# Editing a minibinder against a DUF4240 domain-containing protein

The binder covers a largely helical surface on a DUF4240 domain-containing protein from Cellulomonas composti. Alanines and glycines leave low spots among the aromatic side chains there, while the target's N-terminal stretch and other loops supply a border of nonpolar and charged residues.

Target sequence: MTLDSEPPATLADFLPQFREYLGMYVPRCTYLSVCAFVAGYRWGAKDDTLGDFSEWMSERVATRPELGWPWLVLCELYPADELPDPVAFTDEQDAQAIEVLFGLLFDYYGISESTH

Starting binder sequence: MEELRRLFRELEEIIREILEEAGRENLEEAEREIEEQADRYIKEVRRKLGRKLSKKELRYLAFLIKVKKYYFIALYYFYKQSEERRKRKKKKQ

A model of the two together, with the target as the first chain:
Amino acid sequence: MTLDSEPPATLADFLPQFREYLGMYVPRCTYLSVCAFVAGYRWGAKDDTLGDFSEWMSERVATRPELGWPWLVLCELYPADELPDPVAFTDEQDAQAIEVLFGLLFDYYGISESTH
Amino acid sequence: MEELRRLFRELEEIIREILEEAGRENLEEAEREIEEQADRYIKEVRRKLGRKLSKKELRYLAFLIKVKKYYFIALYYFYKQSEERRKRKKKKQ
């Protein structure tokens, strides 16, 4: 990240940079921290394009539509009635959940995922 | 650039502390206090380093401060939701 760069116009435009340079934006790359940055970007940039993501996730995970989107994302990895507490994730659990989150965000926005 | 990042980390810690103090019930007051500290930070950066920074750089820094303000608010909210889920698990036992 450089200070002489223009801010991206939307979260969708920012997501590839965010994924590539996570540690510059969230020094501890925990799942909840990454989720919090996504929400913070939406509100701080006044970018409302993420507004339908919760409904989009609720339709995918129909068994627990009342959950907030960070927990609906975890339903892609764990049984919905046995979700682990993301505050207590190991580094491996955090990394897996973060990968799933980015995959779902890219699908939501229609962004092609790069191979690493 | 290192001094700027150090000052930004100091602001992040102040934001975290404000939210921890207010986290029980007074997020609107905490948000106002966070905005005041962010304004002080921008003034301090301009005072110490602004003569070396372009206007574009200062605008981007102000943008990052806004994003980080809402990041900590969201993080607090998510941690509160996690705590509520842990309490519900204990009650089912």
């Amino acid at each position: 990240m450089t200070l002489d760069s223009e801010p991206p116009a939307t979260l969708a435009d920012f997501l590839p940079q965010f994924r590539e340079y996570l540690g510059m934006y969230v020094p501890r790359c925990t799942y909840l921290s990454v989720c919090a940055f996504v929400a913070g970007y939406r509100w701080g940039a006044k970018d409302d394009t993420l507004g339908d993501f919760s409904e989009w996730m609720s339709e995918r995970v129909a068994t627990r539509p009342e959950l907030g989107w960070p927990w609906l994302v975890l339903c892609e990895l764990y049984p919905a009635d046995e979700l682990p507490d993301p505050v207590a994730f190991t580094d491996e659990q955090d990394a897996q959940a973060i990968e799933v989150l980015f995959g779902l965000l890219f699908d939501y926005y229609g962004i092609s995922e790069s191979t690493h | 650039m290192e001094e700027l990042r150090r000052l930004f980390r100091e602001l992040e810690e102040i934001i975290r502390e404000i939210l921890e103090e207010a986290g029980r019930e007074n997020l609107e007051e905490a948000e106002r206090e966070i905005e005041e500290q962010a304004d002080r930070y921008i003034k301090e950066v301009r005072r110490k380093l602004g003569r070396k920074l372009s206007k574009k750089e200062l605008r981007y820094l102000a943008f990052l401060i806004k994003v980080k303000k809402y990041y900590f608010i969201a993080l607090y909210y998510f941690y509160k939701q996690s705590e509520e889920r842990r309490k519900r698990k204990k009650k089912k036992q």

The 93-residue minibinder meets this surface mainly through its third helix, which runs from target Leu3, past Phe37 and Tyr41, to Trp71 and Asp85. All structures and binding changes here are computational predictions, not experimental observations. Each design is made from the template, meaning the best design so far.

## Design 1: L64W

Replacing binder Leu64 in helix 3 with tryptophan is predicted to strengthen binding. The leucine has no consistent partner, whereas Trp64 reaches target Phe14, Tyr25, Phe37 and Tyr41. The larger ring probably fills an aromatic pocket that leucine cannot, outweighing contacts lost elsewhere with target Pro7 and Val26. This design becomes the template.

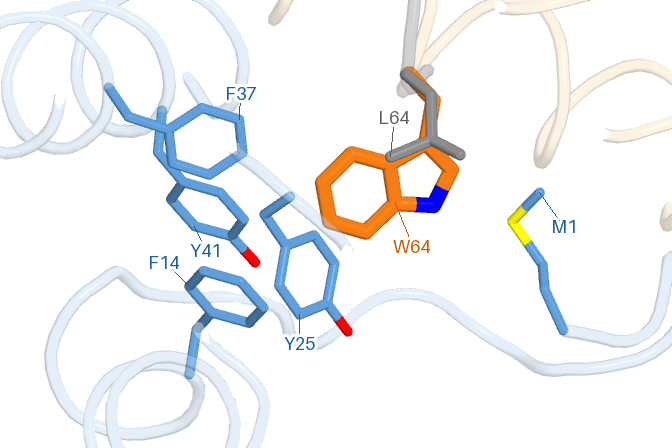
L64W, with the old side chain in gray, the new one in orange, and target Met1, Phe14, Tyr25, Phe37 and Tyr41 in blue. Dashes in these pictures mark polar contacts in a single prediction; the text follows the consensus of the predictions, so the two can differ.

## Design 2: Y71E

With glutamate in place of binder Tyr71, midway along helix 3, predicted binding is essentially unchanged. Glu71 keeps the tyrosine's contacts with target Ala36 and Phe37 but loses Ser33. Nearby contacts with target Gly40 and Trp43 also drop away, while the binder's N-terminal end gains Met24 of the target, perhaps compensating. The template keeps Tyr71.

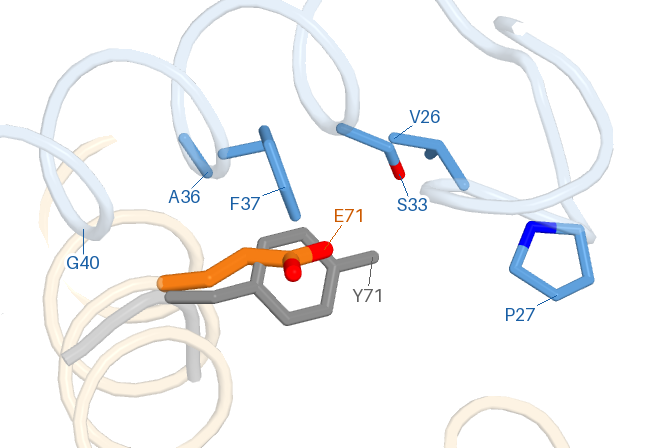
Y71E beside target Ser33, Ala36 and Phe37.

## Design 3: L75V

Shortening binder Leu75 in helix 3 to valine gives a far poorer predicted binder. Leucine spans target Leu32 and Ala36, but valine reaches only Leu32. Alanine projects little from its helix, so covering it probably takes leucine's extra length. Valine also suits helices less well. The edit is dropped.

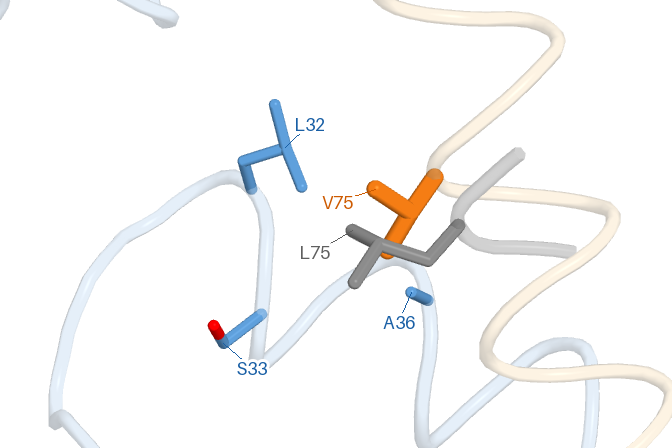
L75V with target Leu32, Ser33 and Ala36.

## Design 4: F63M

The design with methionine replacing binder Phe63 in helix 3 is predicted to bind worse. Both side chains touch target Pro7, Tyr41 and Ala45, so their partners alone do not explain the loss. A rigid, flat ring may fit between proline and tyrosine more closely than a flexible chain. Phe63 stays.

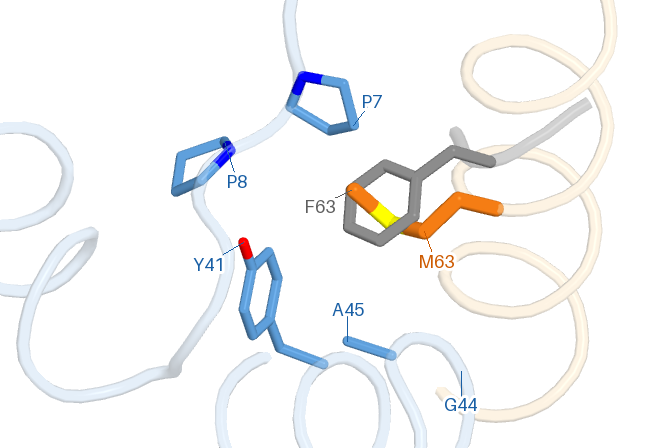
F63M among target Pro7, Tyr41 and Ala45.

## Design 5: Y60T

Predicted binding is improved when binder Tyr60, early in helix 3, becomes threonine. Tyrosine rests against target Thr2, Leu3 and Ser5, whereas threonine only grazes that stretch. Elsewhere, binder Arg59 gains a salt bridge to target Glu6, and binder Phe8 and Trp64 meet target Met1. Removing bulk may let the target's N-terminal loop settle against the binder. Thr60 joins Trp64 in the template.

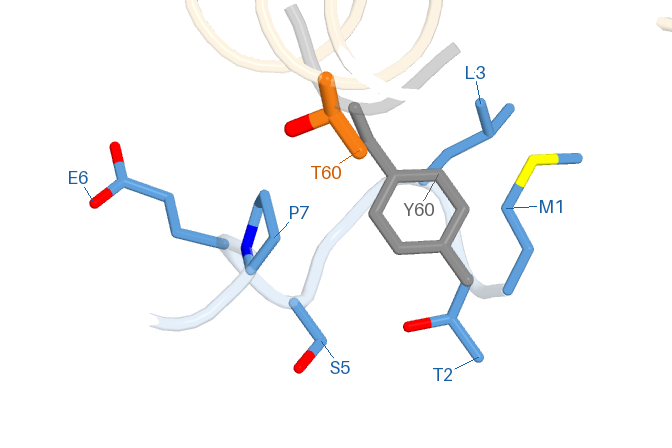
Y60T along target Met1, Thr2, Leu3, Ser5, Glu6 and Pro7.

## Design 6: K68A and R85K

Changing binder Lys68 to alanine and Arg85 to lysine, both in helix 3, is predicted to weaken binding. Ala68 gives up the lysine's hydrogen bond to the target Tyr25 backbone and its contact with Phe37. Lys85 still touches target Trp71 and avoids the arginine's close approach to the like-charged target Arg64, but binder Lys89 loses its hydrogen bond to the target Leu83 backbone. The loss at position 68 is a plausible cause, though the pair does not isolate it. Neither edit is kept.

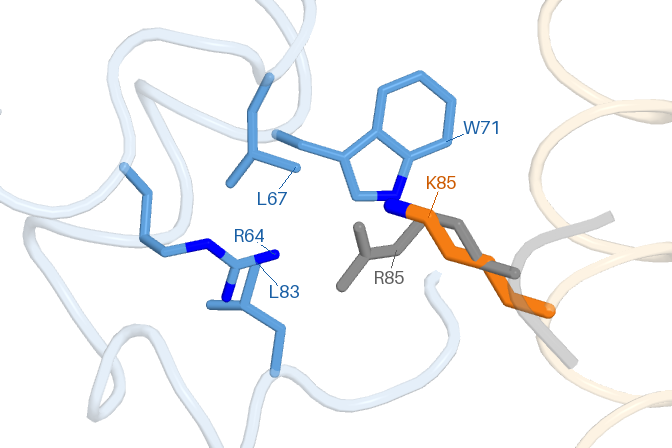
R85K near target Arg64, Leu67, Trp71 and Leu83.

## Design 7: F78Y

Tyrosine in place of binder Phe78, later in helix 3, leaves predicted binding about the same. Either ring sits against target Leu32, Cys35, Ala36, Pro70 and Trp71. The shared ring seems to do the work on this nonpolar patch, with the hydroxyl finding no hydrogen-bond partner on the target. The template retains Phe78.

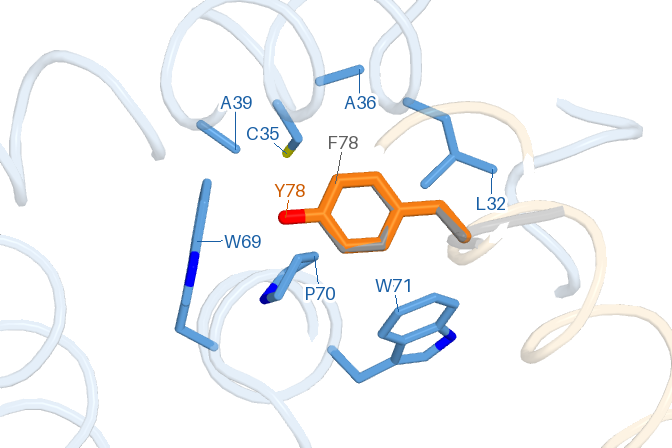
F78Y against target Leu32, Cys35, Ala36, Pro70 and Trp71.

## Design 8: E33R and Y70G

Binder Glu33 in helix 2 becomes arginine and Tyr70 in helix 3 becomes glycine, and predicted binding is roughly unchanged. Neither residue at position 33 engages the target. Tyr70 lies over target Gly40 and Trp43, which glycine hardly reaches, and binder Lys66 loses target Gly44. The ring may contribute little, unless Arg33 indirectly offsets its removal. Both edits are set aside.

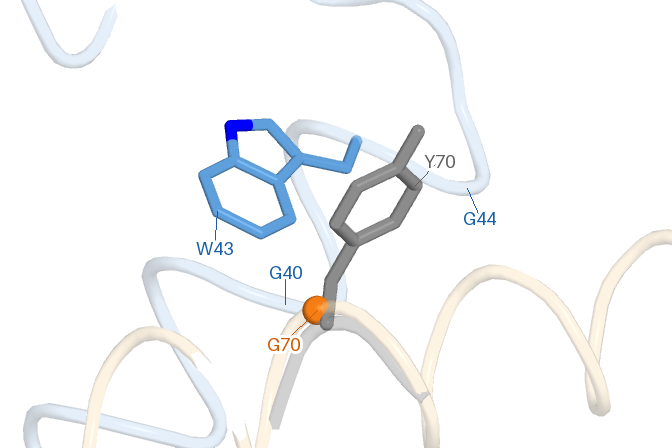
Y70G opposite target Gly40, Trp43 and Gly44.

## Design 9: K68Y

Swapping binder Lys68 for tyrosine makes a poorer predicted binder. Tyr68 preserves both the hydrogen bond to the target Tyr25 backbone and the contact with Phe37, and adds target Met1, while binder Lys56 loses target Glu6. The contacts offer no clear explanation. Both alanine and tyrosine remove a positive charge here, which may matter against a target that is acidic overall. Lys68 remains.

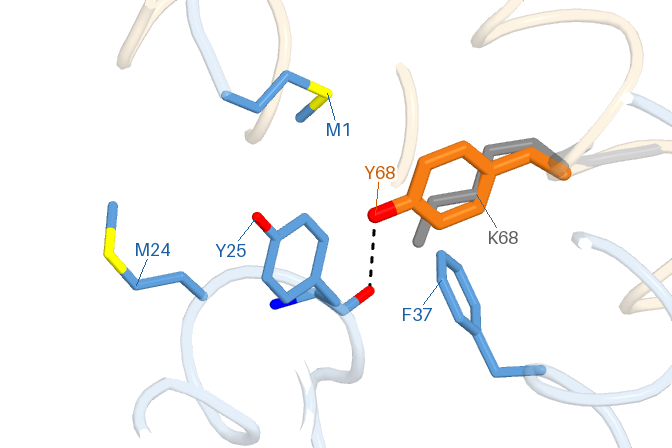
K68Y with target Met1, Met24, Tyr25 and Phe37.

## Design 10: L75V

Valine replaces binder Leu75 again, now in the template carrying Thr60, and predicted binding is reduced. Leucine here touches target Leu32, Ser33 and Ala36, and valine keeps only Leu32. New hydrogen bonds elsewhere, including one from binder Tyr71 to target Ser33, apparently cannot make up for the shorter reach. Leu75 is retained.

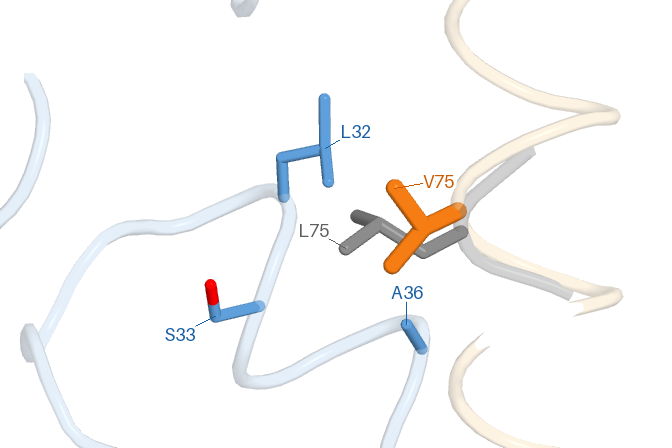
L75V facing target Leu32, Ser33 and Ala36.

## Design 11: F63Y and R86T

With Phe63 changed to tyrosine and Arg86, late in helix 3, changed to threonine, the binder is predicted to bind worse. Tyr63 holds on to target Pro7 but loses Tyr41, Gly44 and Ala45. Thr86 only brushes target Asp85, with which arginine forms a salt bridge. Either loss could be responsible, and neither edit is carried forward.

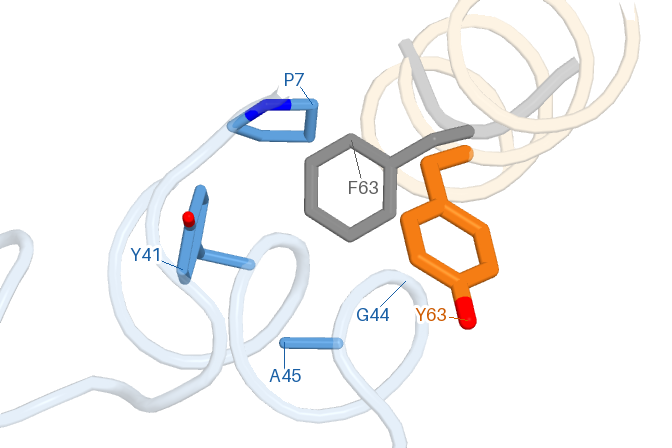
F63Y beside target Pro7, Tyr41, Gly44 and Ala45.

## Design 12: V67T

Predicted binding holds about level when binder Val67 in helix 3 becomes threonine. Thr67 keeps valine's contacts with target Phe37 and Tyr41 and adds Gly40. The two side chains have nearly the same branched shape, which may matter more here than their polarity. The template keeps Val67.

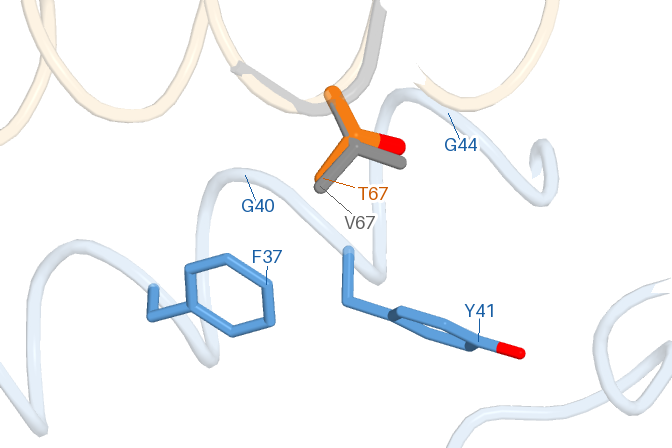
V67T over target Phe37, Gly40, Tyr41 and Gly44.

## Design 13: E57R

Reversing the charge of binder Glu57, early in helix 3, with arginine is predicted to weaken binding. Glutamate leans on target Leu3, while arginine leaves it and only skims Asp4. Binder Leu61 also loses target Leu3, binder Phe8 loses target Met1, and the salt bridge to target Glu6 passes from binder Arg59 to Lys56. Looser packing of this acidic loop probably costs more than the added positive charge returns. Glu57 stays.

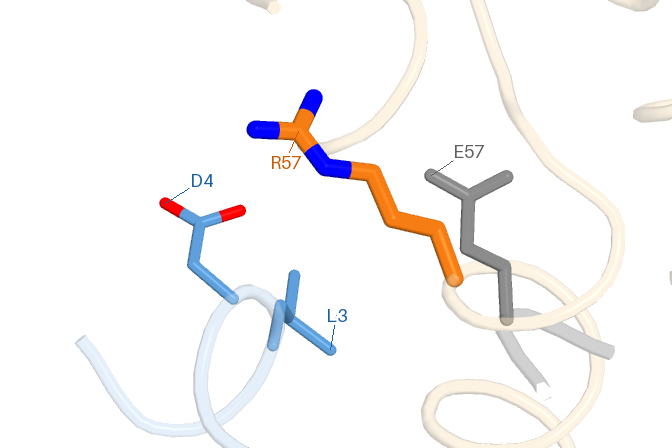
E57R next to target Leu3 and Asp4.

## Design 14: L61R and V67I

Arginine for binder Leu61 and isoleucine for Val67, both in helix 3, give a comparable predicted binder. Arg61 maintains the contact with target Leu3 and adds a salt bridge to Asp4. Ile67 keeps target Phe37 and Tyr41 and extends to Gly44. These gains may be cancelled as binder Glu57 loses target Leu3 and binder Arg59 loses its bridge to target Glu6. The template stands.

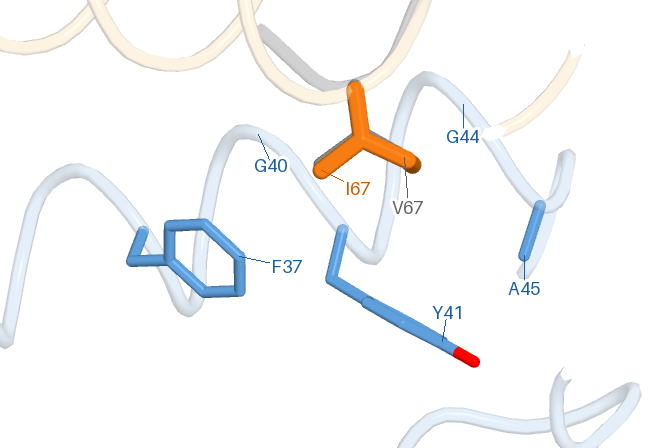
V67I with target Phe37, Gly40, Tyr41, Gly44 and Ala45.

## Design 15: F63W and W64L

Binder Phe63 becomes tryptophan while Trp64 reverts to leucine, and predicted binding is greatly reduced. Trp63 keeps target Pro7 and Tyr41 but trades Gly44 and Ala45 for Met1 and Pro8. Leu64 retains only target Met1, giving up Pro7, Tyr25 and Tyr41. The cost cannot be divided between the edits, but a neighboring tryptophan seems to be no substitute for one in the aromatic pocket. Both edits are discarded.

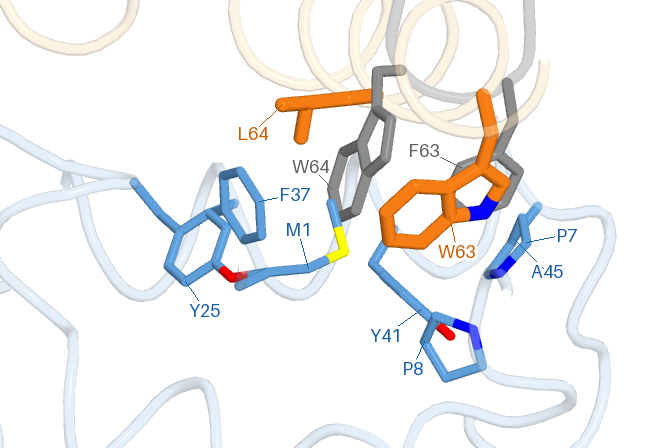
F63W and W64L among target Met1, Pro7, Pro8, Tyr25, Phe37, Tyr41 and Ala45.

## Design 16: F63Y

Tyrosine at binder position 63, this time alone, yields a poorer predicted binder. It keeps phenylalanine's contacts with target Pro7, Tyr41, Gly44 and Ala45 and adds a hydrogen bond to Tyr41, so no lost contact accounts for the result. Stripping water from the hydroxyl may cost more than that bond repays. Phe63 is kept.

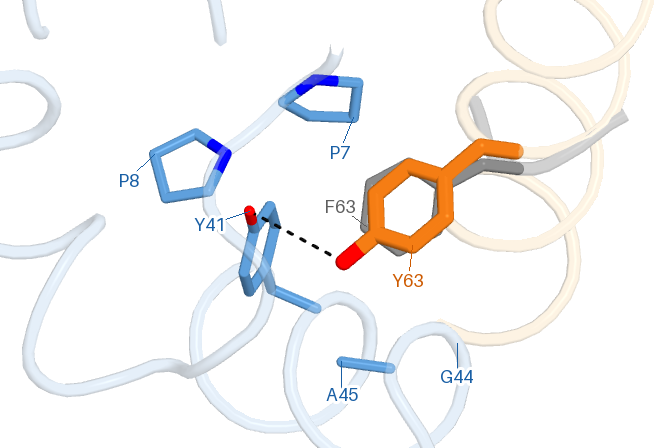
F63Y amid target Pro7, Pro8, Tyr41, Gly44 and Ala45.

## Design 17: E12D and K92L

The design with aspartate for binder Glu12 in helix 1 and leucine for Lys92 at the end of helix 3 is predicted to bind better. Neither original residue has a lasting target contact. Asp12 only grazes target Pro27, and Leu92 remains unengaged. Elsewhere, binder Phe8 shifts from target Met1 to Met24, binder Met1 also meets target Met24, and binder Leu4 picks up target Met1. Helix 1 may be better seated, but direct contacts do not explain the gain, and neither edit can be credited alone. Both enter the template.

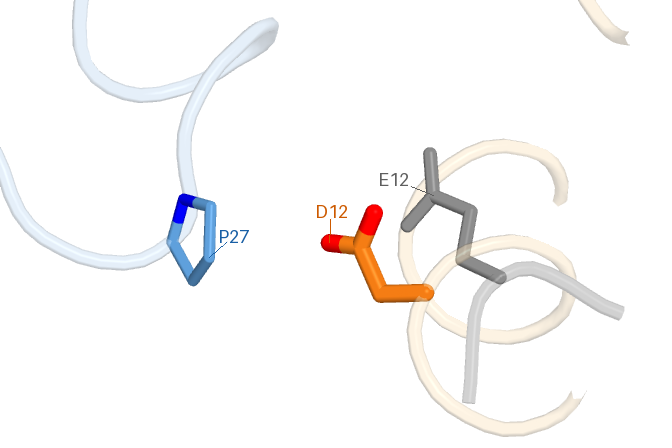
E12D near target Pro27.

## The resulting binder

Design 17 is the best overall, carrying E12D, Y60T, L64W and K92L. It is predicted to bind far better than the starting binder, and its interface is modelled with confidence. In this complex, binder Thr60 touches target Leu3 and hydrogen-bonds to its backbone.

Final binder sequence: MEELRRLFRELDEIIREILEEAGRENLEEAEREIEEQADRYIKEVRRKLGRKLSKKELRTLAFWIKVKKYYFIALYYFYKQSEERRKRKKKLQ

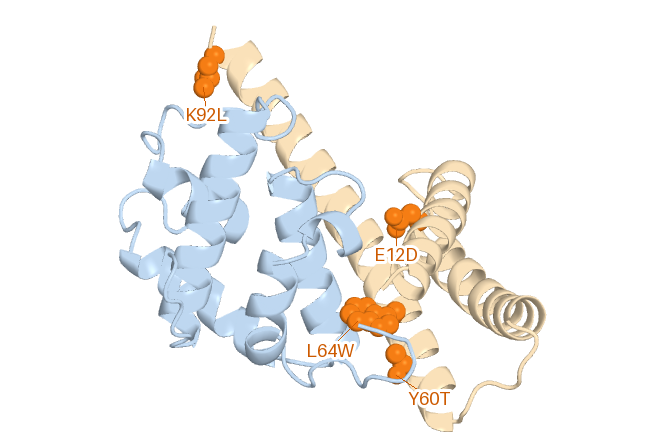
The whole final complex, with the target in pale blue, the binder in pale orange, and side chains that differ from the start as orange spheres.

## What this target wants from a binder

The predictions favor a long helix with closely fitted nonpolar side chains. On the binder, that means tryptophan at 64 for the pocket around target Phe14, Tyr25 and Tyr41, phenylalanine at 63 against target Pro7 and Tyr41, and leucine at 75 to span target Leu32 and Ala36. They also favor lysine at 68 by the target Tyr25 backbone, with a compact threonine at 60 and glutamate at 57 beside the target's N-terminal loop. Binder Asp12 and Leu92 are supported only as a pair.

Other binder positions appear more forgiving. Position 78 accepts phenylalanine or tyrosine, 67 accepts branched side chains of about valine's size, and 71 tolerates glutamate. Tyr70 may be dispensable, though its removal is tested only alongside another edit.

The predictions argue against shortening binder Leu75 to valine, returning to leucine at 64 or tyrosine at 60, and placing methionine or tyrosine at 63, tyrosine at 68 or arginine at 57. An added hydrogen bond or salt bridge does not reliably improve predicted binding on this surface, where side-chain fit appears to count for more.